# Substitutions in a minibinder against a DUF4369 domain-containing protein

The target is a DUF4369 domain-containing protein from Bacteroidaceae.

Target sequence: MKWNNKLYASLFLAGMMAACSSTPKDAYTLEGKVTNPKLEGRTVYIIDAEKGETRYDSARVTNGIFQFTGKQDEAVVRELLVQENDSDMFPVTLPFVLENGLIKVELGERVYVTNTDLNEEMMNFLMEKDKFLDQDFGKDATAESIRTKFAEFIAQQVMKHGNSVVGKYIFSVYKGKLTEEQQAECSKLVK

Starting binder: MDKIERELYRIAKSPNGFIELIKFLLKIGDERHREKRKKALREISLEISKDNPELVKFLENYDF

Predicted complex (target, then binder):
Amino acid sequence: MKWNNKLYASLFLAGMMAACSSTPKDAYTLEGKVTNPKLEGRTVYIIDAEKGETRYDSARVTNGIFQFTGKQDEAVVRELLVQENDSDMFPVTLPFVLENGLIKVELGERVYVTNTDLNEEMMNFLMEKDKFLDQDFGKDATAESIRTKFAEFIAQQVMKHGNSVVGKYIFSVYKGKLTEEQQAECSKLVK
Amino acid sequence: MDKIERELYRIAKSPNGFIELIKFLLKIGDERHREKRKKALREISLEISKDNPELVKFLENYDF
Repeated sequence: MKWNNKLYASLFLAGMMAACSSTPKDAYTLEGKVTNPKLEGRTVYIIDAEKGETRYDSARVTNGIFQFTGKQDEAVVRELLVQENDSDMFPVTLPFVLENGLIKVELGERVYVTNTDLNEEMMNFLMEKDKFLDQDFGKDATAESIRTKFAEFIAQQVMKHGNSVVGKYIFSVYKGKLTEEQQAECSKLVK
Repeated sequence: MDKIERELYRIAKSPNGFIELIKFLLKIGDERHREKRKKALREISLEISKDNPELVKFLENYDF
């Protein structure tokens, strides 16, 4: 009880709070957990796929961890880029919503982005896409029938997400798979 | 060997390889990466052409 000298602890805590510069409401922290041992010592990049994969930031994977900090005024979709080796021609990327707050990422056998509402929304889309593509399309399936069903799935996802940053992302990524009619409808929804 | 090449080799040996190939191409079919994907698939196709010319011919005729 007397150790709770609140005045001294408050002064000390205030100094510590100033030294801990990241807060959820005015800055971001992206915490990465890496369980794929091939990524240890590799560099993770934040890229803007809309601008030719411009690399905005980098962090090294050390002891299965990487971290990014900064400020983001408006939520925006970015991607994490990491390669298991320098010769990868088609590296894996993970879309996420860069926004102030705490963003949690896991890179392993499964890949997750969580801990903000927009990143939960993004992760839900990614999981629904995987489930759609893993289905049994039946013995009579053709390339065209699968592409048609995928276009319908994407149009429904754009309708579901509306003009959120996630809905805009889905349309920007998959608009070339849509029919002209679907593109016209989806374009109105993401405005 | 990169992940795309490993997956293409797995698909080439699958009894339902054509459908699995379509599903795979849709998985990686980010419109923003279309040209980069085409270049990578062309280079991988050259490596596997002696083992699976039907897969290479399919990849040449589809642009996802």

All structures and binding effects are computed rather than measured, and may be mistaken.

## Y62E

Y62E, when placed in the starting binder, leaves predicted binding about where it was. In the binder's C-terminal loop, tyrosine only grazes target R147, whereas glutamate forms a salt bridge with it. Binder F64 meanwhile loses its backbone hydrogen bond to target K177, which may offset the gain. The starting binder remains the incumbent, the design to beat.

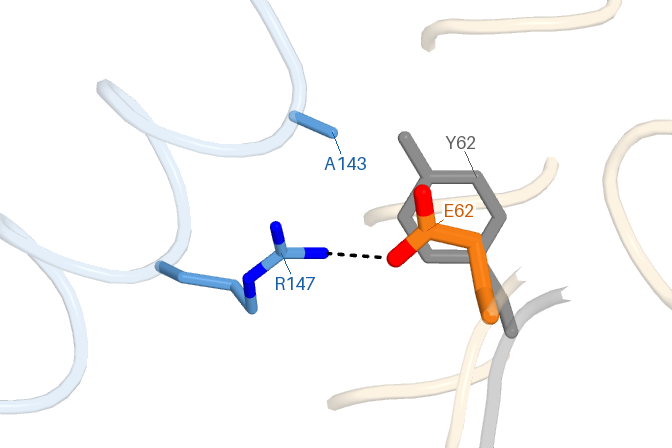
Y62E beside target A143 and R147, with the old side chain gray, the new one orange and target residues blue. Here and below, any dashes link polar atoms that lie close in one sampled model; the text counts only contacts that most of the models share.

## K27Y

The expectation is that K27Y weakens binding. The lysine, in binder helix 2, rests against target L133. The mutant cannot be placed reliably on the target, so its contacts offer no explanation, and it is set aside.

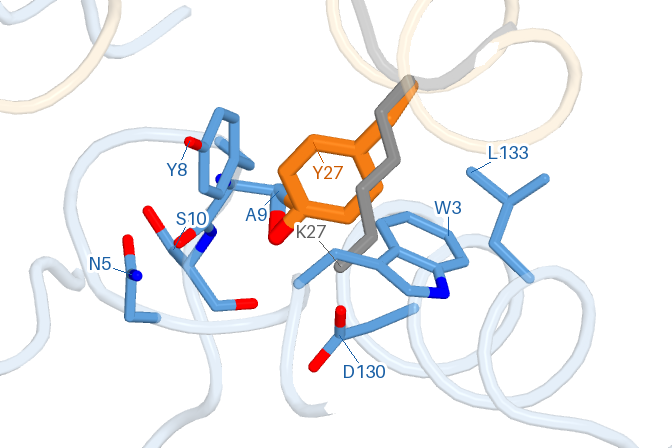
K27Y with target D130, L133 and N-terminal residues including W3.

## G29H

For G29H, predicted binding goes up. Glycine in helix 2 scarcely reaches target V173, Y174 and K177, while histidine lies against all three and hydrogen-bonds to the V173 backbone. The ring plausibly fills space that glycine leaves empty, although the binder also moves and changes other contacts. This mutant becomes the incumbent.

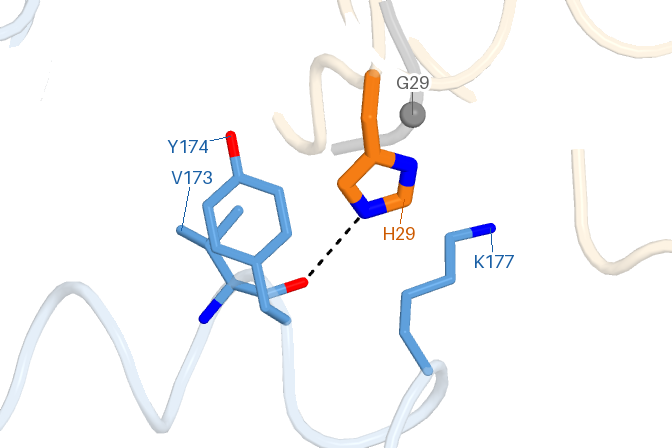
G29H with target V173, Y174 and K177.

## K27Y in the G29H background

Bearing the K27Y substitution, the new incumbent is predicted to bind far less strongly. Again a lysine touching target L133 is replaced, and again no dependable arrangement emerges. A flexible, positive side chain may suit this acid-flanked patch better than a bulky ring, and K27 stays.

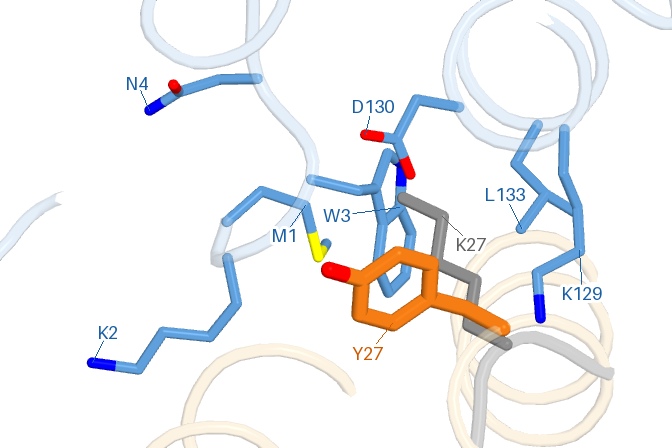
K27Y with target K129, D130, L133 and the N-terminal residues M1 to N4.

## D2S

With D2S, computed binding is greatly improved relative to the incumbent. Aspartate in the binder's N-terminal loop has no lasting partner, whereas serine sits against target F90. The binder repositions, and its R6 gains a salt bridge to target E84. A small neutral residue is probably easier to accommodate near target F90 and the acidic D88. D2S is carried forward.

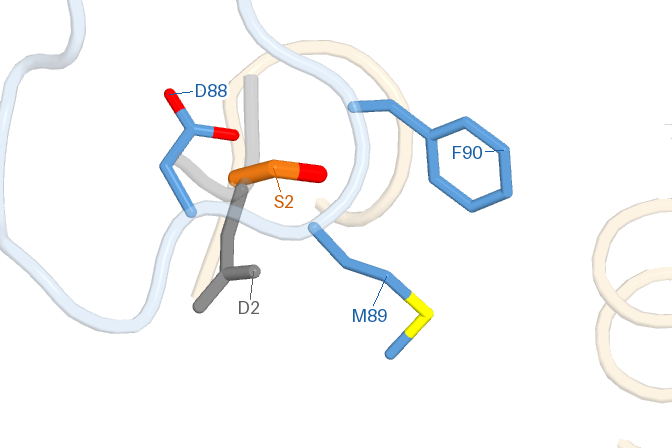
D2S with target D88, M89 and F90, the old binder superimposed on the new pose.

## R32Q

R32Q, when introduced into the incumbent, shifts predicted binding unfavorably. Arginine, in the loop after helix 2, forms a salt bridge with target E79 and touches A49, E50, Y169 and S172. Glutamine exchanges these for contact with target F90 as the binder moves. That trade appears insufficient by itself, and the incumbent stands.

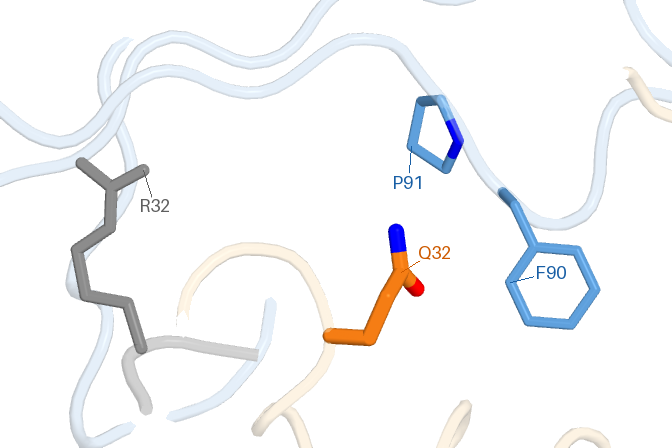
R32Q with target F90 and P91, the old binder superimposed on the new pose.

## H29D

H29D is expected to weaken binding greatly. Aspartate forms a salt bridge with target K177 but gives up the histidine's contact with target Y174. This helix 2 position seems to benefit more from a ring against the aromatic surface than from charge pairing, so H29 is retained.

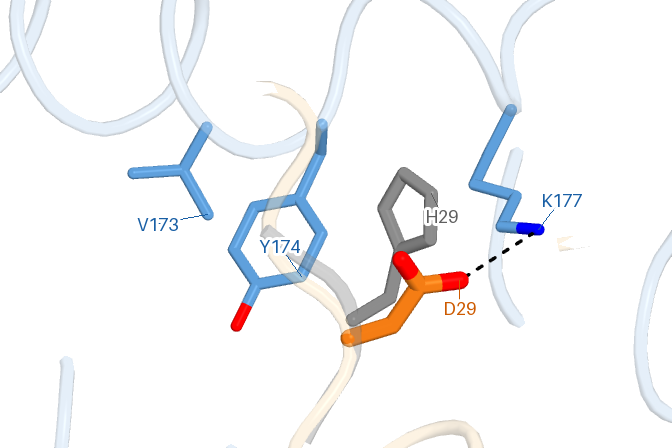
H29D with target V173, Y174 and K177.

## E31R

For E31R, modelled binding drops sharply. At the end of helix 2, glutamate touches target K175 and shares a backbone-to-backbone hydrogen bond with target V173. Arginine holds neither and finds no stable alternative. Its length or positive charge may be unwelcome near the target's lysines, and the mutant is discarded.

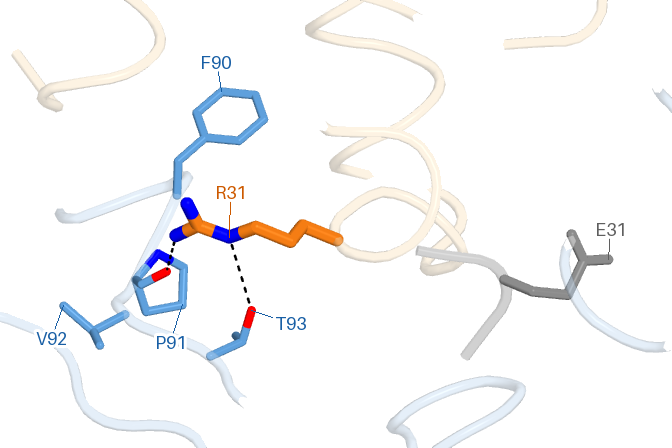
E31R with target F90, P91, V92 and T93, the old binder superimposed on the new pose.

## D30Q

Carrying D30Q, the binder is predicted to hold the target far less strongly. Aspartate in helix 2 touches target V173 and lies near the similarly charged E79. Glutamine removes that apparent repulsion and hydrogen-bonds to target Y174, so the local contacts do not explain the loss. The binder does move, breaking the salt bridge from its R6 to target E84. D30 stays.

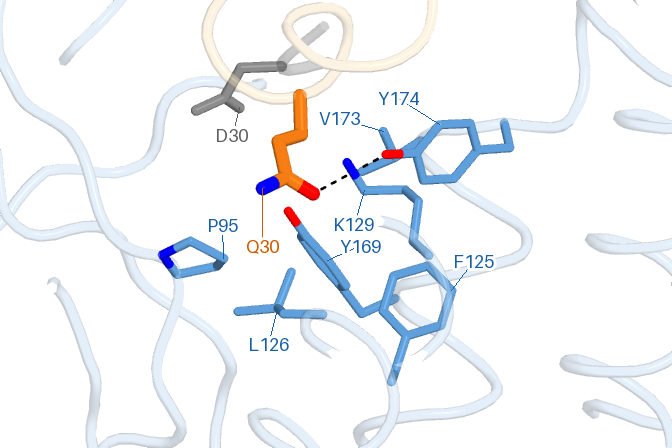
D30Q with target residues including L126, K129, V173 and Y174, the old binder superimposed on the new pose.

## Y62R

With Y62R, computed binding is much weakened relative to the incumbent. In this background the loop tyrosine hydrogen-bonds to target K177, while arginine loses that bond and merely brushes target R147. Both target residues are basic, which may explain why glutamate is tolerated earlier and arginine is not. Y62 is kept.

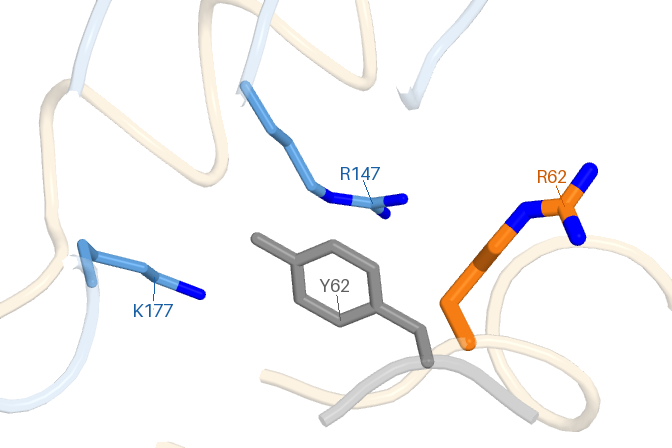
Y62R with target R147 and K177.

## R32Q+R34T

R32Q+R34T, when placed in the incumbent, shifts predicted binding favorably. Binder Q32 again trades the salt bridge with target E79 for contact with F90. In the same loop, R34 lies close to the positive target K177, whereas T34 settles against target G52 and E53.

Because R32Q alone is unfavorable in the same incumbent, R34T accounts for the reversal, perhaps by relieving repulsion and letting the loop fit more closely. Whether it helps without Q32 is untested. Both substitutions are carried forward.

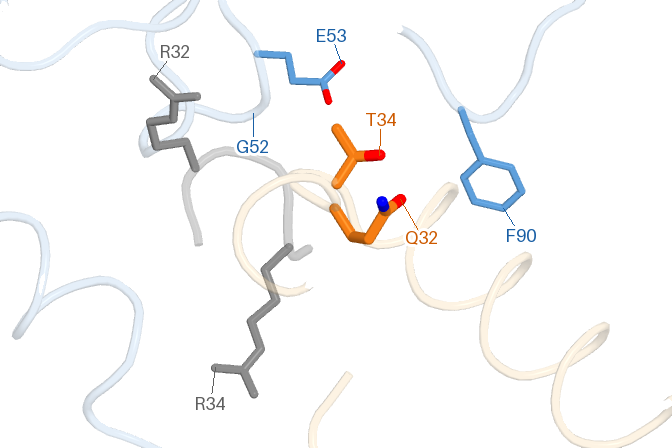
R32Q+R34T with target G52, E53 and F90, the old binder superimposed on the new pose.

## K27E+H29G

The prediction is that K27E+H29G weakens binding severely. Binder E27 keeps the backbone hydrogen bond to target K129 and the contact with L133, but loses the salt bridge to D134 and brings negative charge near D130. Binder G29 gives up the histidine's hold on target V173, Y174 and K177. Both helix 2 changes plausibly hurt, though their shares cannot be separated, and neither is kept.

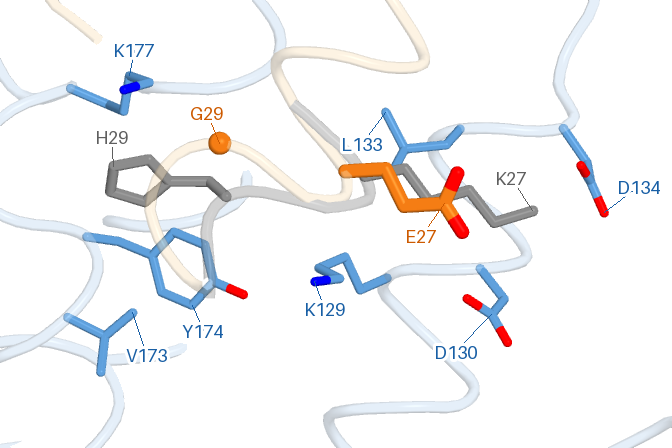
K27E+H29G with target K129, D130, L133, D134, V173, Y174 and K177.

## H33G+K36S

For H33G+K36S, predicted binding falls steeply. The loop histidine touches target A49, E53 and E79 and hydrogen-bonds to E79, while glycine offers only a backbone hydrogen bond to E79. In helix 3, serine loses the lysine's contact with target M89. Shortening both side chains probably removes useful contact surface, but neither can be blamed individually. The incumbent stands.

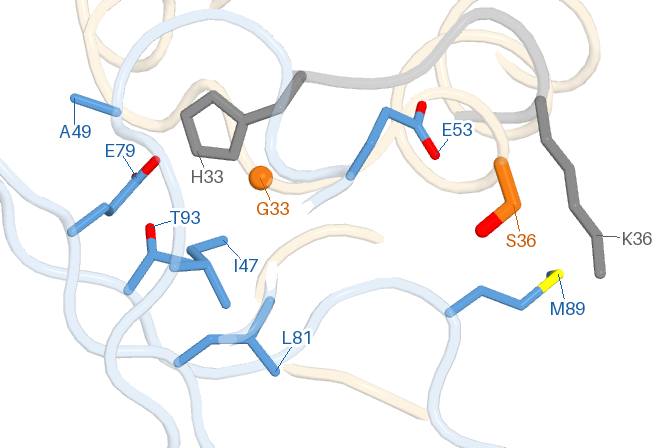
H33G+K36S with target residues including A49, E53, E79 and M89.

## I44K

Bearing I44K, the binder is modelled as binding more strongly. Isoleucine in helix 3 touches target F90, whereas lysine reaches both M89 and F90. No new salt bridge appears, so the benefit may come from lysine's long hydrocarbon stem lying along this nonpolar patch. The mutant becomes the incumbent.

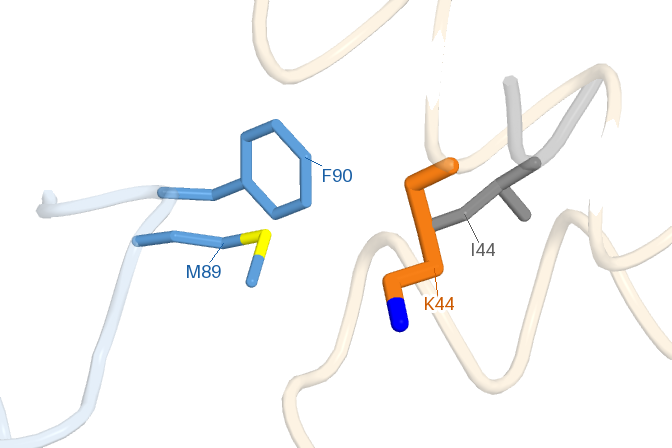
I44K with target M89 and F90.

## E31S

With E31S, computed binding is essentially unchanged relative to the incumbent. Binder E31 now meets target T93 through a backbone hydrogen bond, and serine simply rests against the same residue. The acidic group appears dispensable in this arrangement, but with no clear gain, E31 stays.

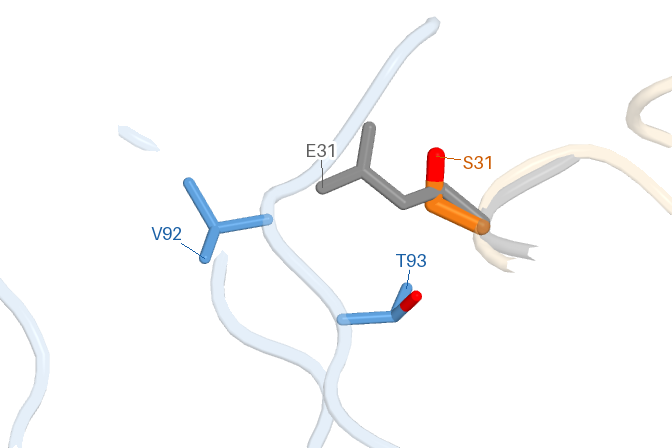
E31S with target V92 and T93.

## E31Q

E31Q, when placed in the incumbent, leaves predicted binding much as it was. Glutamine is similar in size to glutamate and preserves the backbone hydrogen bond to target T93, again suggesting that negative charge is unnecessary here. The incumbent is retained.

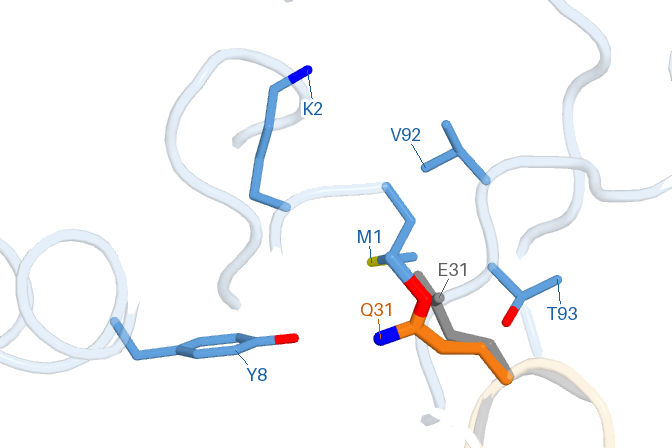
E31Q with target V92, T93 and the N-terminal M1, K2 and Y8.

## D2S+G29H+R32Q+R34T+I44K

The best design overall carries D2S+G29H+R32Q+R34T+I44K. It is predicted to bind far better than the starting binder, and its interface is modelled with confidence.

Final binder: MSKIERELYRIAKSPNGFIELIKFLLKIHDEQHTEKRKKALREKSLEISKDNPELVKFLENYDF

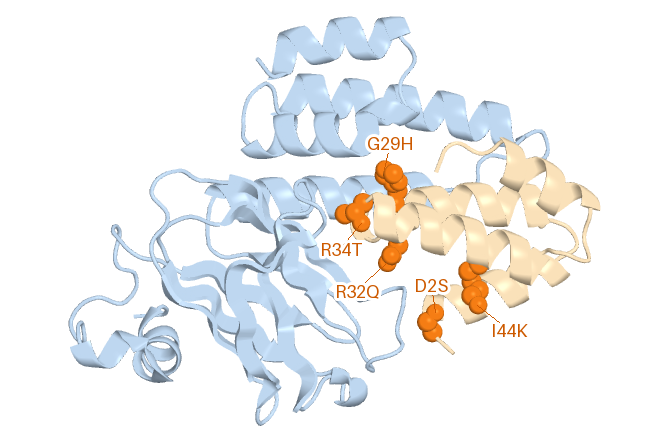
The final complex, with the target pale blue, the binder pale orange and the side chains that differ from the start as orange spheres.

The predictions favor an interface built around binder helix 2. Nonpolar I19, I22 and L26, which are not varied here, cover a target surface that includes L133, A143, I146 and F150. Binder position 27 favors lysine, which can pair with target D134, over tyrosine and probably glutamate. Position 29 favors histidine, set against target V173, Y174 and K177, over glycine or aspartate. Position 30 favors aspartate over glutamine, and in the final model it pairs with target K129.

A second patch spans target E53, E79, M89 and F90. Here the predictions favor a binder loop with neutral, polar Q32 and T34 together, while disfavoring Q32 alongside R34 and the joint shortening of H33 and K36. They also favor a small neutral residue at binder position 2 and a long lysine at position 44.

Binder position 31 accepts glutamate, glutamine or serine, and position 62 accepts tyrosine or, in the starting background, glutamate. The predictions argue against arginine at binder positions 31, 34 and 62, each of which can lie near the target's basic R147, K175 or K177.